# A nanobody against the UPF0102 protein AUR04nite_35040

The target is AUR04nite_35040, a UPF0102 family protein from Micrococcaceae. Its site combines neighbouring strands with the loops beside them, offering both hydrophobic and charged side chains.

Target sequence: MSKTEQQLLGDRGEQAATDFLRQRGYTILDRNWRCKSGELDLIVQDAVGRYIGVEVKTRSSKRYGTGFEAVNSAKYRRLQRLMILWGKSHQTYIAQVRIDVVEVYVLVQGGIVIEHLEDVRS

Starting nanobody: QVQLVESGGGLVQPGGSLRLSCAASGFTFSRYRMNWYRQVPGQGLEWVTSIIRVGLPFYADSVKGRFTVSRDNPKSTVSLQMNSLKPEDTGVYYCMADQRYFSGKKHWGQGTQVTVSS

The two are predicted to dock like this:
Amino acid sequence: MSKTEQQLLGDRGEQAATDFLRQRGYTILDRNWRCKSGELDLIVQDAVGRYIGVEVKTRSSKRYGTGFEAVNSAKYRRLQRLMILWGKSHQTYIAQVRIDVVEVYVLVQGGIVIEHLEDVRS
Amino acid sequence: QVQLVESGGGLVQPGGSLRLSCAASGFTFSRYRMNWYRQVPGQGLEWVTSIIRVGLPFYADSVKGRFTVSRDNPKSTVSLQMNSLKPEDTGVYYCMADQRYFSGKKHWGQGTQVTVSS
């Protein structure tokens, strides 16, 4: 099955985020987990055992800067609930939810720059 | 108390250069995207450039190749080198810090005047 170039770029962005987090010592617990209430892009665990939900955003390096993006209170609460639901479905208690964002910038020449925003809304 | 203070504005002839600086205090500078906006008379507020935490810059088409943004996270400063200035670059330049994905956290400076005129 063929994929468009855009779909392949998005898939590479998620894989790049996964590789970046592994190289930083995170354990990848789950990817693209879905339930009736929504979807989590990545669930990871750091070296001290914290569970972290990760949103992955893939962006081109061309004109970027006119928009503002936020994880508003509603989005953040939804991600918290999804982490709790993920914990229940895996018989795991998550005492404190942490949400990170990983932005993947795909440069014109094919290089990748990653920005890891830890503990958004901290 | 959060503070952004711009400096380096002034009067310059067309083709000249200026370097703006923005000094930040009262927040964790390295967690913020830094931005320059300008208020051009009669045209509203216009985005000029942004630089994300890791130093990757983005520019409006009207300034590409002439302006260079940079940041110094240890010193909590962002700079804008403006070359080949044109009369249409005249305006009040504002430094702005935001934390994308963190609702409601935008901090604005008071602005510095740039005038490009014979």
């Amino acid at each position: 099955m063929s994929k468009t170039e855009q779909q392949l770029l998005g898939d590479r962005g998620e894989q790049a985020a996964t590789d970046f987090l592994r190289q930083r010592g995170y354990t990848i617990l789950d990817r693209n987990w879905r339930c009736k209430s929504g979807e989590l892009d990545l669930i990871v665990q750091d070296a001290v055992g914290r569970y972290i939900g990760v949103e992955v955003k893939t962006r081109s390096s061309k004109r970027y800067g006119t928009g503002f993006e936020a994880v508003n209170s509603a989005k953040y609460r939804r991600l918290q609930r999804l982490m709790i639901l993920w914990g229940k479905s895996h018989q795991t208690y998550i005492a404190q939810v942490r949400i990170d964002v990983v932005e993947v910038y795909v440069l014109v020449q094919g290089g990748i720059v990653i920005e890891h925003l830890e503990d958004v809304r901290s | 108390q959060v503070q952004l203070v711009e400096s380096g504005g002034g009067l310059v002839q067309p083709g000249g250069s200026l370097r703006l600086s923005c000094a930040a205090s009262g927040f964790t500078f390295s967690r913020y995207r830094m931005n320059w906006y300008r208020q051009v008379p009669g045209q509203g507020l216009e985005w000029v450039t942004s630089i994300i935490r890791v130093g990757l810059p983005f520019y409006a088409d009207s300034v590409k190749g002439r302006f260079t943004v940079s940041r110094d996270n240890p010193k909590s400063t962002v700079s804008l080198q403006m070359n080949s200035l044109k009369p249409e670059d005249t305006g009040v330049y504002y430094c702005m810090a935001d934390q994308r994905y963190f609702s409601g956290k935008k901090h604005w400076g008071q602005g510095t005047q740039v005038t490009v005129s014979s």

All structures here are computed, and every reported effect on binding comes from calculation rather than experiment. Numbering runs sequentially along each chain, not by an antibody scheme. Each variant is built on, and compared with, the best design so far. Replacements are always in the nanobody; the partners they contact belong to the target.

## CDR2 and CDR3 against the strands

What happens with I52H and F58W? In CDR2, Ile52 rests against the target's Tyr105 and Glu115, and Phe58 against Tyr64 and Tyr105.

Result: a large predicted loss. The variant has no reliable placement, so contacts cannot show whether polarity at 52 or bulk at 58 is responsible.

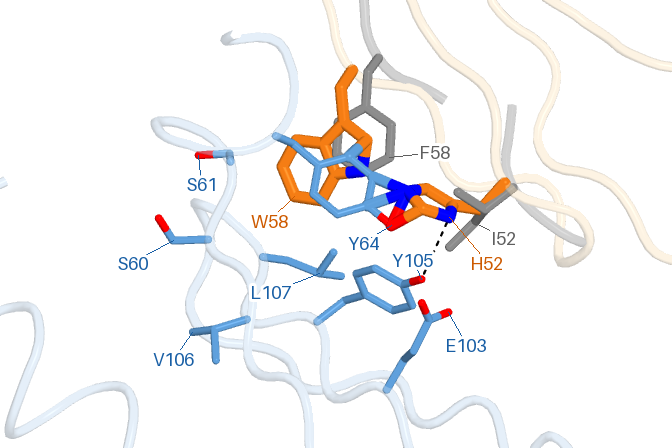
I52H and F58W near target Tyr64 and Tyr105, with old side chains gray, new ones orange and target residues blue. Throughout, dashed lines are the polar contacts of just the one model drawn; the text counts only contacts that most of the models share.

How do R100G and K106E fare? In CDR3, Arg100 forms salt bridges with Glu103 and Glu115 and hydrogen-bonds to Tyr105; Lys106 has no lasting contact.

Result: the pair is predicted to be harmful. Gly100 only grazes Ala70 and Val71, and Glu106 finds no partner. The nanobody's Arg33 trades its Tyr64 hydrogen bond for a Glu103 salt bridge, apparently too little compensation.

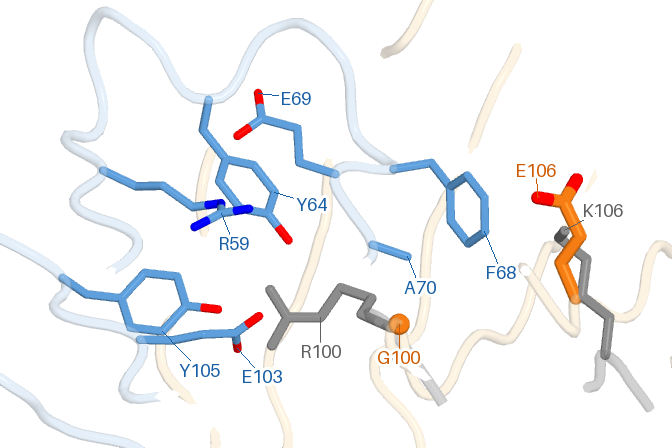
R100G and K106E, with target Ala70, Glu103 and Tyr105.

What about D98T, R100K and F102S? Asp98 makes no consistent contact, Arg100 holds the two glutamates and Tyr105, and Phe102 lies against Val120 and Arg121.

Result: a poorer predicted binder. Lys100 pairs with Glu69 and Glu103 but approaches the positive Arg59, while Thr98 and Ser102 have no stable partners. The nanobody's Arg33 picks up Glu103 and Tyr105. Repulsion and lost aromatic packing could both contribute.

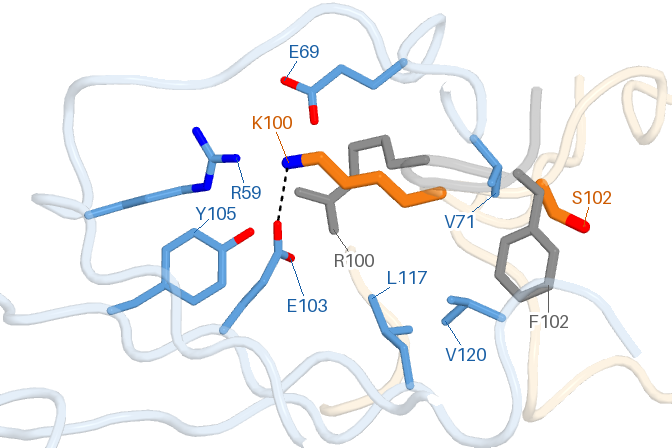
R100K and F102S near target Arg59, Glu69, Glu103 and Val120.

What do the smaller side chains of I52V and F58L do? Ile52 and Phe58 share the target's Tyr105, also touching Glu115 and Tyr64 respectively.

Result: a predicted loss, with an uncertain binding position. Both stay hydrophobic, so they may simply cover too little surface.

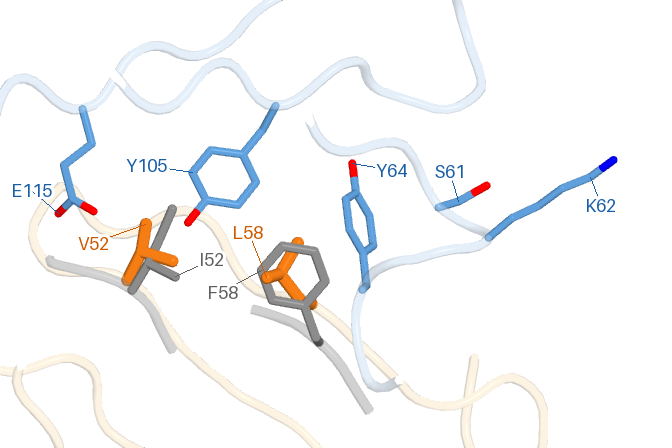
I52V and F58L beside target Tyr64, Tyr105 and Glu115.

## The hydrophobic patch and its polar edge

How do I52N, R100V and Y101F combine? Ile52 and Arg100 both contact Tyr105 and Glu115. Tyr101 lies against Glu69, Ala70 and a hydrophobic patch of target Val71, Val101, Leu117 and Val120, and hydrogen-bonds to Glu103.

Result: a far poorer predicted binder, which cannot be placed reliably. Neither Val100 nor Phe101 has a side chain able to hydrogen-bond to Glu103, though Asn52 may matter too.

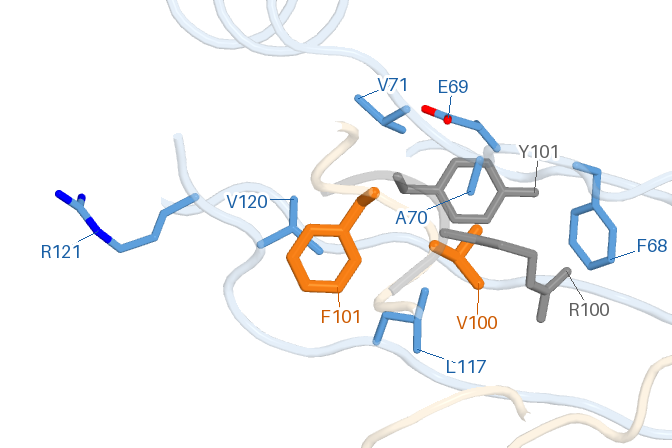
R100V and Y101F near target Val71, Leu117 and Val120.

What follows from R31Y, F58Y and Y101H? Arg31 in CDR1 has no regular partner, Phe58 touches Tyr64 and Tyr105, and Tyr101 covers the patch.

Result: the combination is predicted to be very harmful. No dependable arrangement emerges; a smaller, more polar histidine may suit the patch badly, but its effect is not isolated.

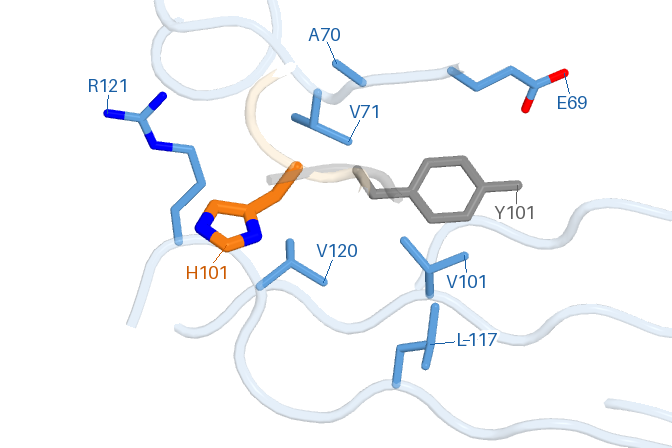
Y101H, with the variant laid onto the earlier design's pose, near target Val71, Val101 and Leu117.

And R33Y, S50E and Y101W? Arg33 in CDR1 touches and hydrogen-bonds to Tyr64, Ser50 in CDR2 has no lasting contact, and Tyr101 spans the patch and Glu103.

Result: a predicted gain, and all three are carried forward. Tyr33 meets and hydrogen-bonds to Glu103, Glu50 brushes Thr66 and Gly67, and Trp101 sits on the four hydrophobic patch residues. Plausibly the broad indole suits the patch while Tyr33 takes over the bond to Glu103.

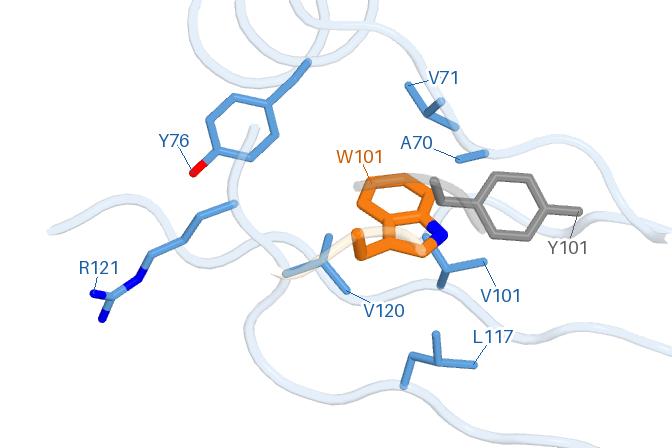
Y101W among target Val71, Val101, Leu117 and Val120.

What is the effect of Y33R, I52N and R100S? Tyr33 bonds to Glu103, Ile52 touches Tyr105 and Glu115, and Arg100 now contacts Phe68, Glu103 and Tyr105.

Result: the predicted loss is large, and the docking is uncertain. Replacing two partners of Glu103 together with a hydrophobic neighbour leaves the cause unresolved.

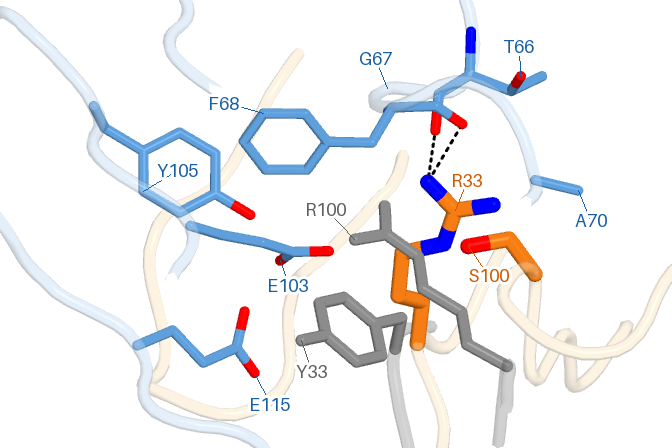
Y33R and R100S near target Phe68, Glu103 and Tyr105.

Where do E50S, R100G and W101Y lead? Glu50 skims Thr66 and Gly67, Arg100 salt-bridges to Glu103 and touches Phe68 and Tyr105, and Trp101 covers the patch.

Result: a much poorer predicted binder. Ser50 and Gly100 merely graze Tyr64 and Ala70 respectively. Tyr101 bonds to Glu103 and keeps target Val101 and Leu117, but loses Val71 and Val120. Tyr33's added contact with Phe68 seemingly cannot offset the missing salt bridge and thinner packing.

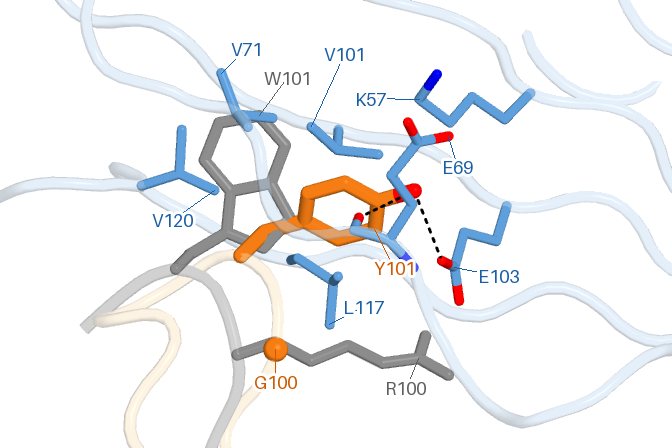
R100G and W101Y near target Val101, Glu103 and Leu117.

How does the design respond to I52N with W101Y? Ile52 leans on Tyr105 and Glu115, and Trp101 on the patch.

Result: a large predicted loss. Tyr101 covers the patch and bonds to Glu103, but Asn52 hardly reaches its partners. Although Tyr33 gains a bond to Glu115, the nanobody's Arg53 loses its backbone bond there, Val54 its packing there, and Arg100 its Glu103 salt bridge. This suggests that a polar residue at 52 loosens its neighbours' hold.

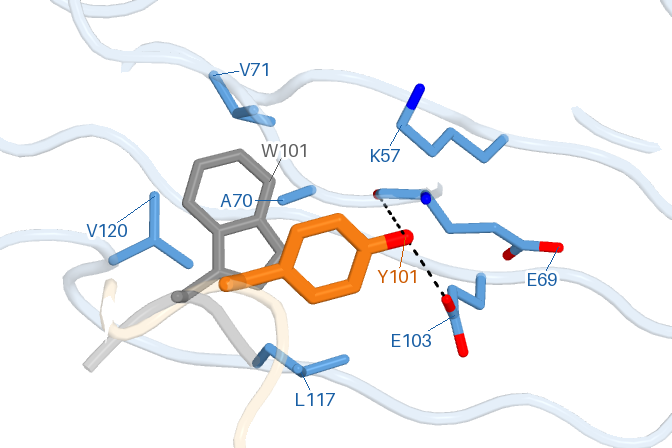
W101Y beside target Val71, Glu103, Leu117 and Val120.

What of Y33F, R53S and W101E? Tyr33 bonds to Glu103, Arg53 in CDR2 holds Glu115 by a salt bridge and a backbone hydrogen bond, and Trp101 occupies the patch.

Result: these replacements are predicted to be strongly harmful, leaving no trustworthy model of the complex. They remove partners for both glutamates and put a negative charge at a hydrophobic site; any of these could be costly.

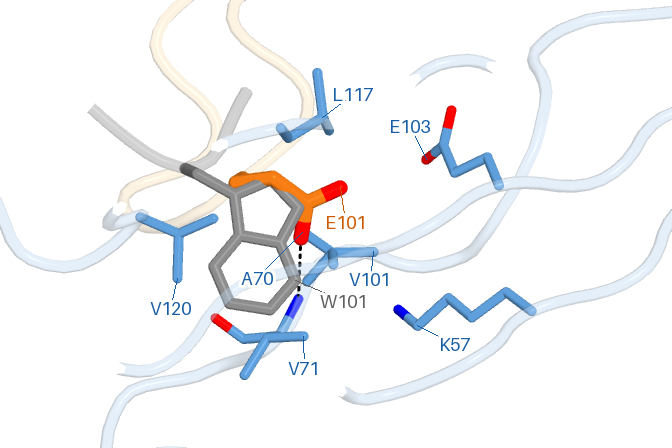
W101E near target Val101, Glu103 and Leu117.

## Around Tyr105 and Glu115

How do I52R and S103L compare? Ile52 contacts Tyr105 and Glu115, while the nanobody's Ser103 lightly touches Arg121 and Ser122.

Result: a far poorer predicted binder, without a well-defined position. Arginine could in principle pair with Glu115, but may fit poorly against Tyr105; Leu103's share is unknown.

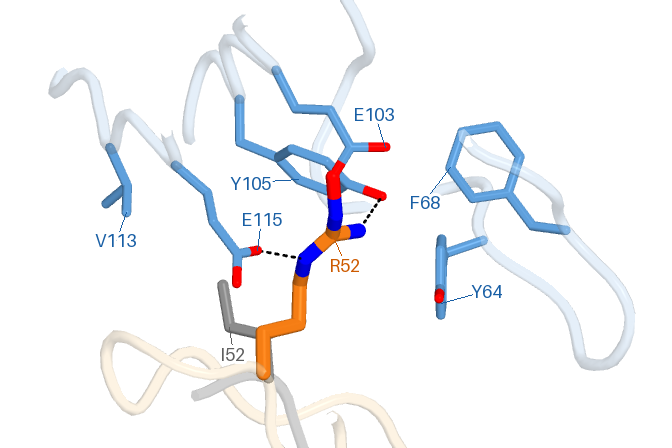
I52R near target Tyr105 and Glu115.

What comes of I52L and L56Y? Ile52 touches Tyr105 and Glu115, and Leu56, also in CDR2, touches Tyr105, Leu107 and Val113.

Result: a better predicted binder, so both are kept. Leu52 retains the same partners, and Tyr56 rests on Leu107 and Val113. The nanobody's Phe58 gains Leu107 and framework Tyr37 gains Tyr64, while Trp47 leaves Gly65. CDR2 may fit the hydrophobic strand surface more closely, though the credit cannot be divided.

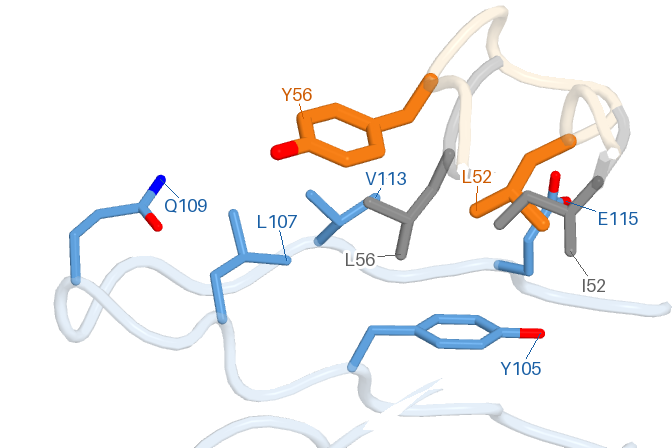
I52L and L56Y against target Tyr105, Leu107, Val113 and Glu115.

What happens under E50S, Y56L and W101Y? Glu50 now salt-bridges to Lys62, Tyr56 lies on Leu107 and Val113, and Trp101 reaches beyond the patch to Lys57, Glu69 and Ala70, bonding to Glu103.

Result: a predicted loss. Ser50 touches Tyr64, Leu56 regains Tyr105, and Tyr101 keeps most of tryptophan's contacts. Phe58 and Arg100 gain Tyr64, but Tyr37 loses it and Phe58 leaves Leu107. The missing salt bridge and smaller side chains are plausible causes.

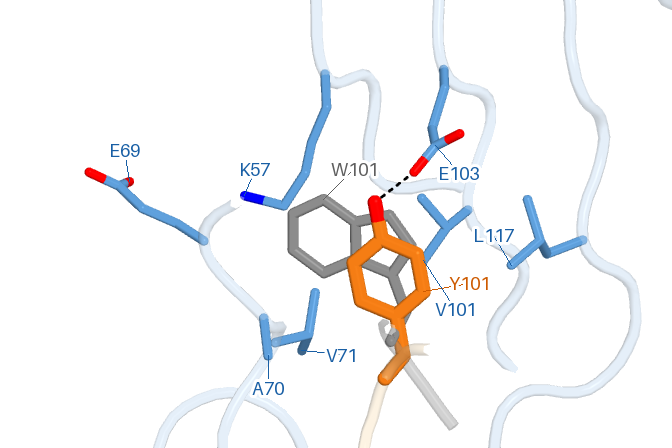
W101Y among target Lys57, Val71, Val101 and Glu103.

How do Y33W, R53K and F102W perform? Tyr33 bonds to Glu103 and touches Glu115. Arg53 holds Glu115, Leu117 and the His116 backbone, and Phe102 lies on Leu117 and Val120.

Result: the set is predicted to be very harmful. Trp102 keeps the same partners, but Trp33 touches Glu115 and Leu117 without bonding to Glu103. Lys53 keeps the Glu115 salt bridge yet loses both backbone-involving hydrogen bonds. Those lost bonds may explain the drop.

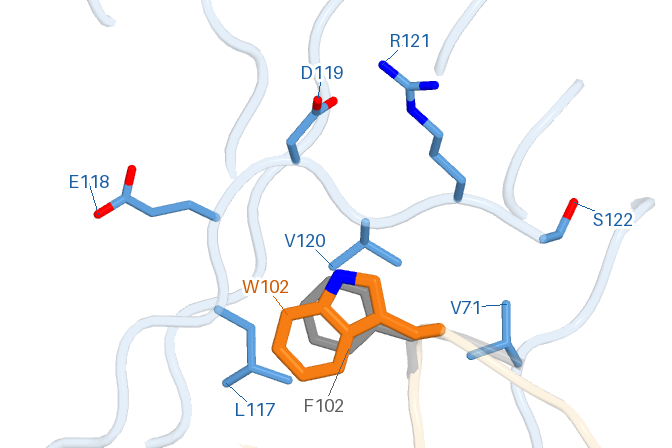
F102W near target Leu117 and Val120.

What about L52K and R100F? Leu52 rests on Tyr105 and Glu115. Arg100 bonds to Glu103 and Tyr105, while sitting near the positive Arg59 and Lys62.

Result: a large predicted loss, with no credible placement. Any relief from repulsion is probably outweighed by losing the salt bridge, adding charge at 52, or both.

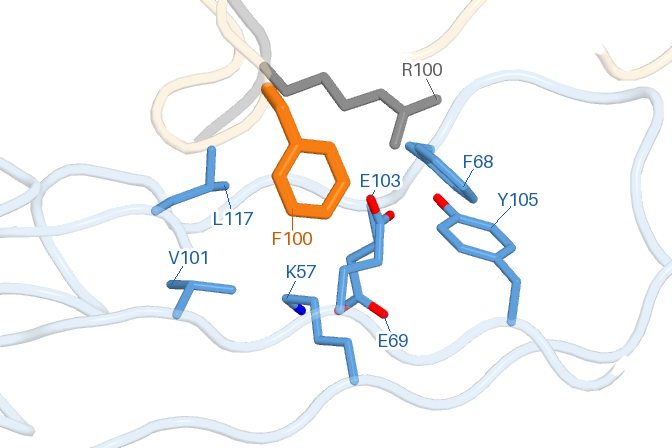
R100F near target Glu103 and Tyr105.

## The whole interface

The best design overall carries R33Y, S50E, I52L, L56Y and Y101W. It is a far better predicted binder than the start, and its modelled interface is moderately confident.

Final nanobody: QVQLVESGGGLVQPGGSLRLSCAASGFTFSRYYMNWYRQVPGQGLEWVTEILRVGYPFYADSVKGRFTVSRDNPKSTVSLQMNSLKPEDTGVYYCMADQRWFSGKKHWGQGTQVTVSS

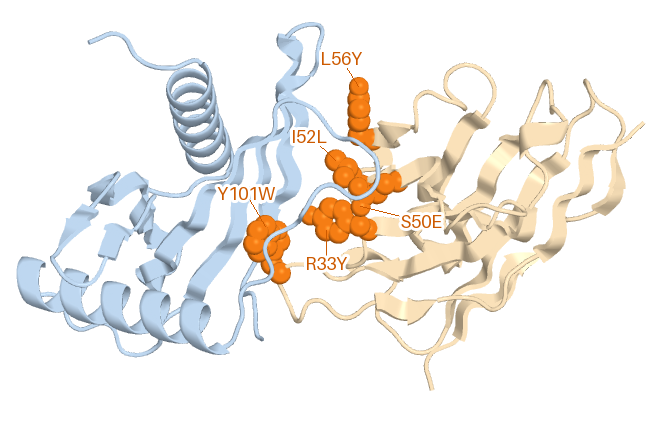
The final complex, with target pale blue, nanobody pale orange and side chains differing from the start as orange spheres.

What does this target want? Since replacements always came in groups, preferences at single positions are inferences. The predictions favor a large aromatic at nanobody position 101 for the hydrophobic patch, with Phe102 alongside. They favor Tyr33 and Arg100 as partners for target Glu103, Arg53 for Glu115 and the adjacent backbone, and Glu50 opposite Lys62. Across target Tyr105, Leu107 and Val113, they favor a leucine-sized hydrophobe at 52 with Tyr56 and Phe58.

They disfavor polar or charged side chains at 52, histidine or glutamate at 101, and giving up either arginine at 53 or 100, even for lysine.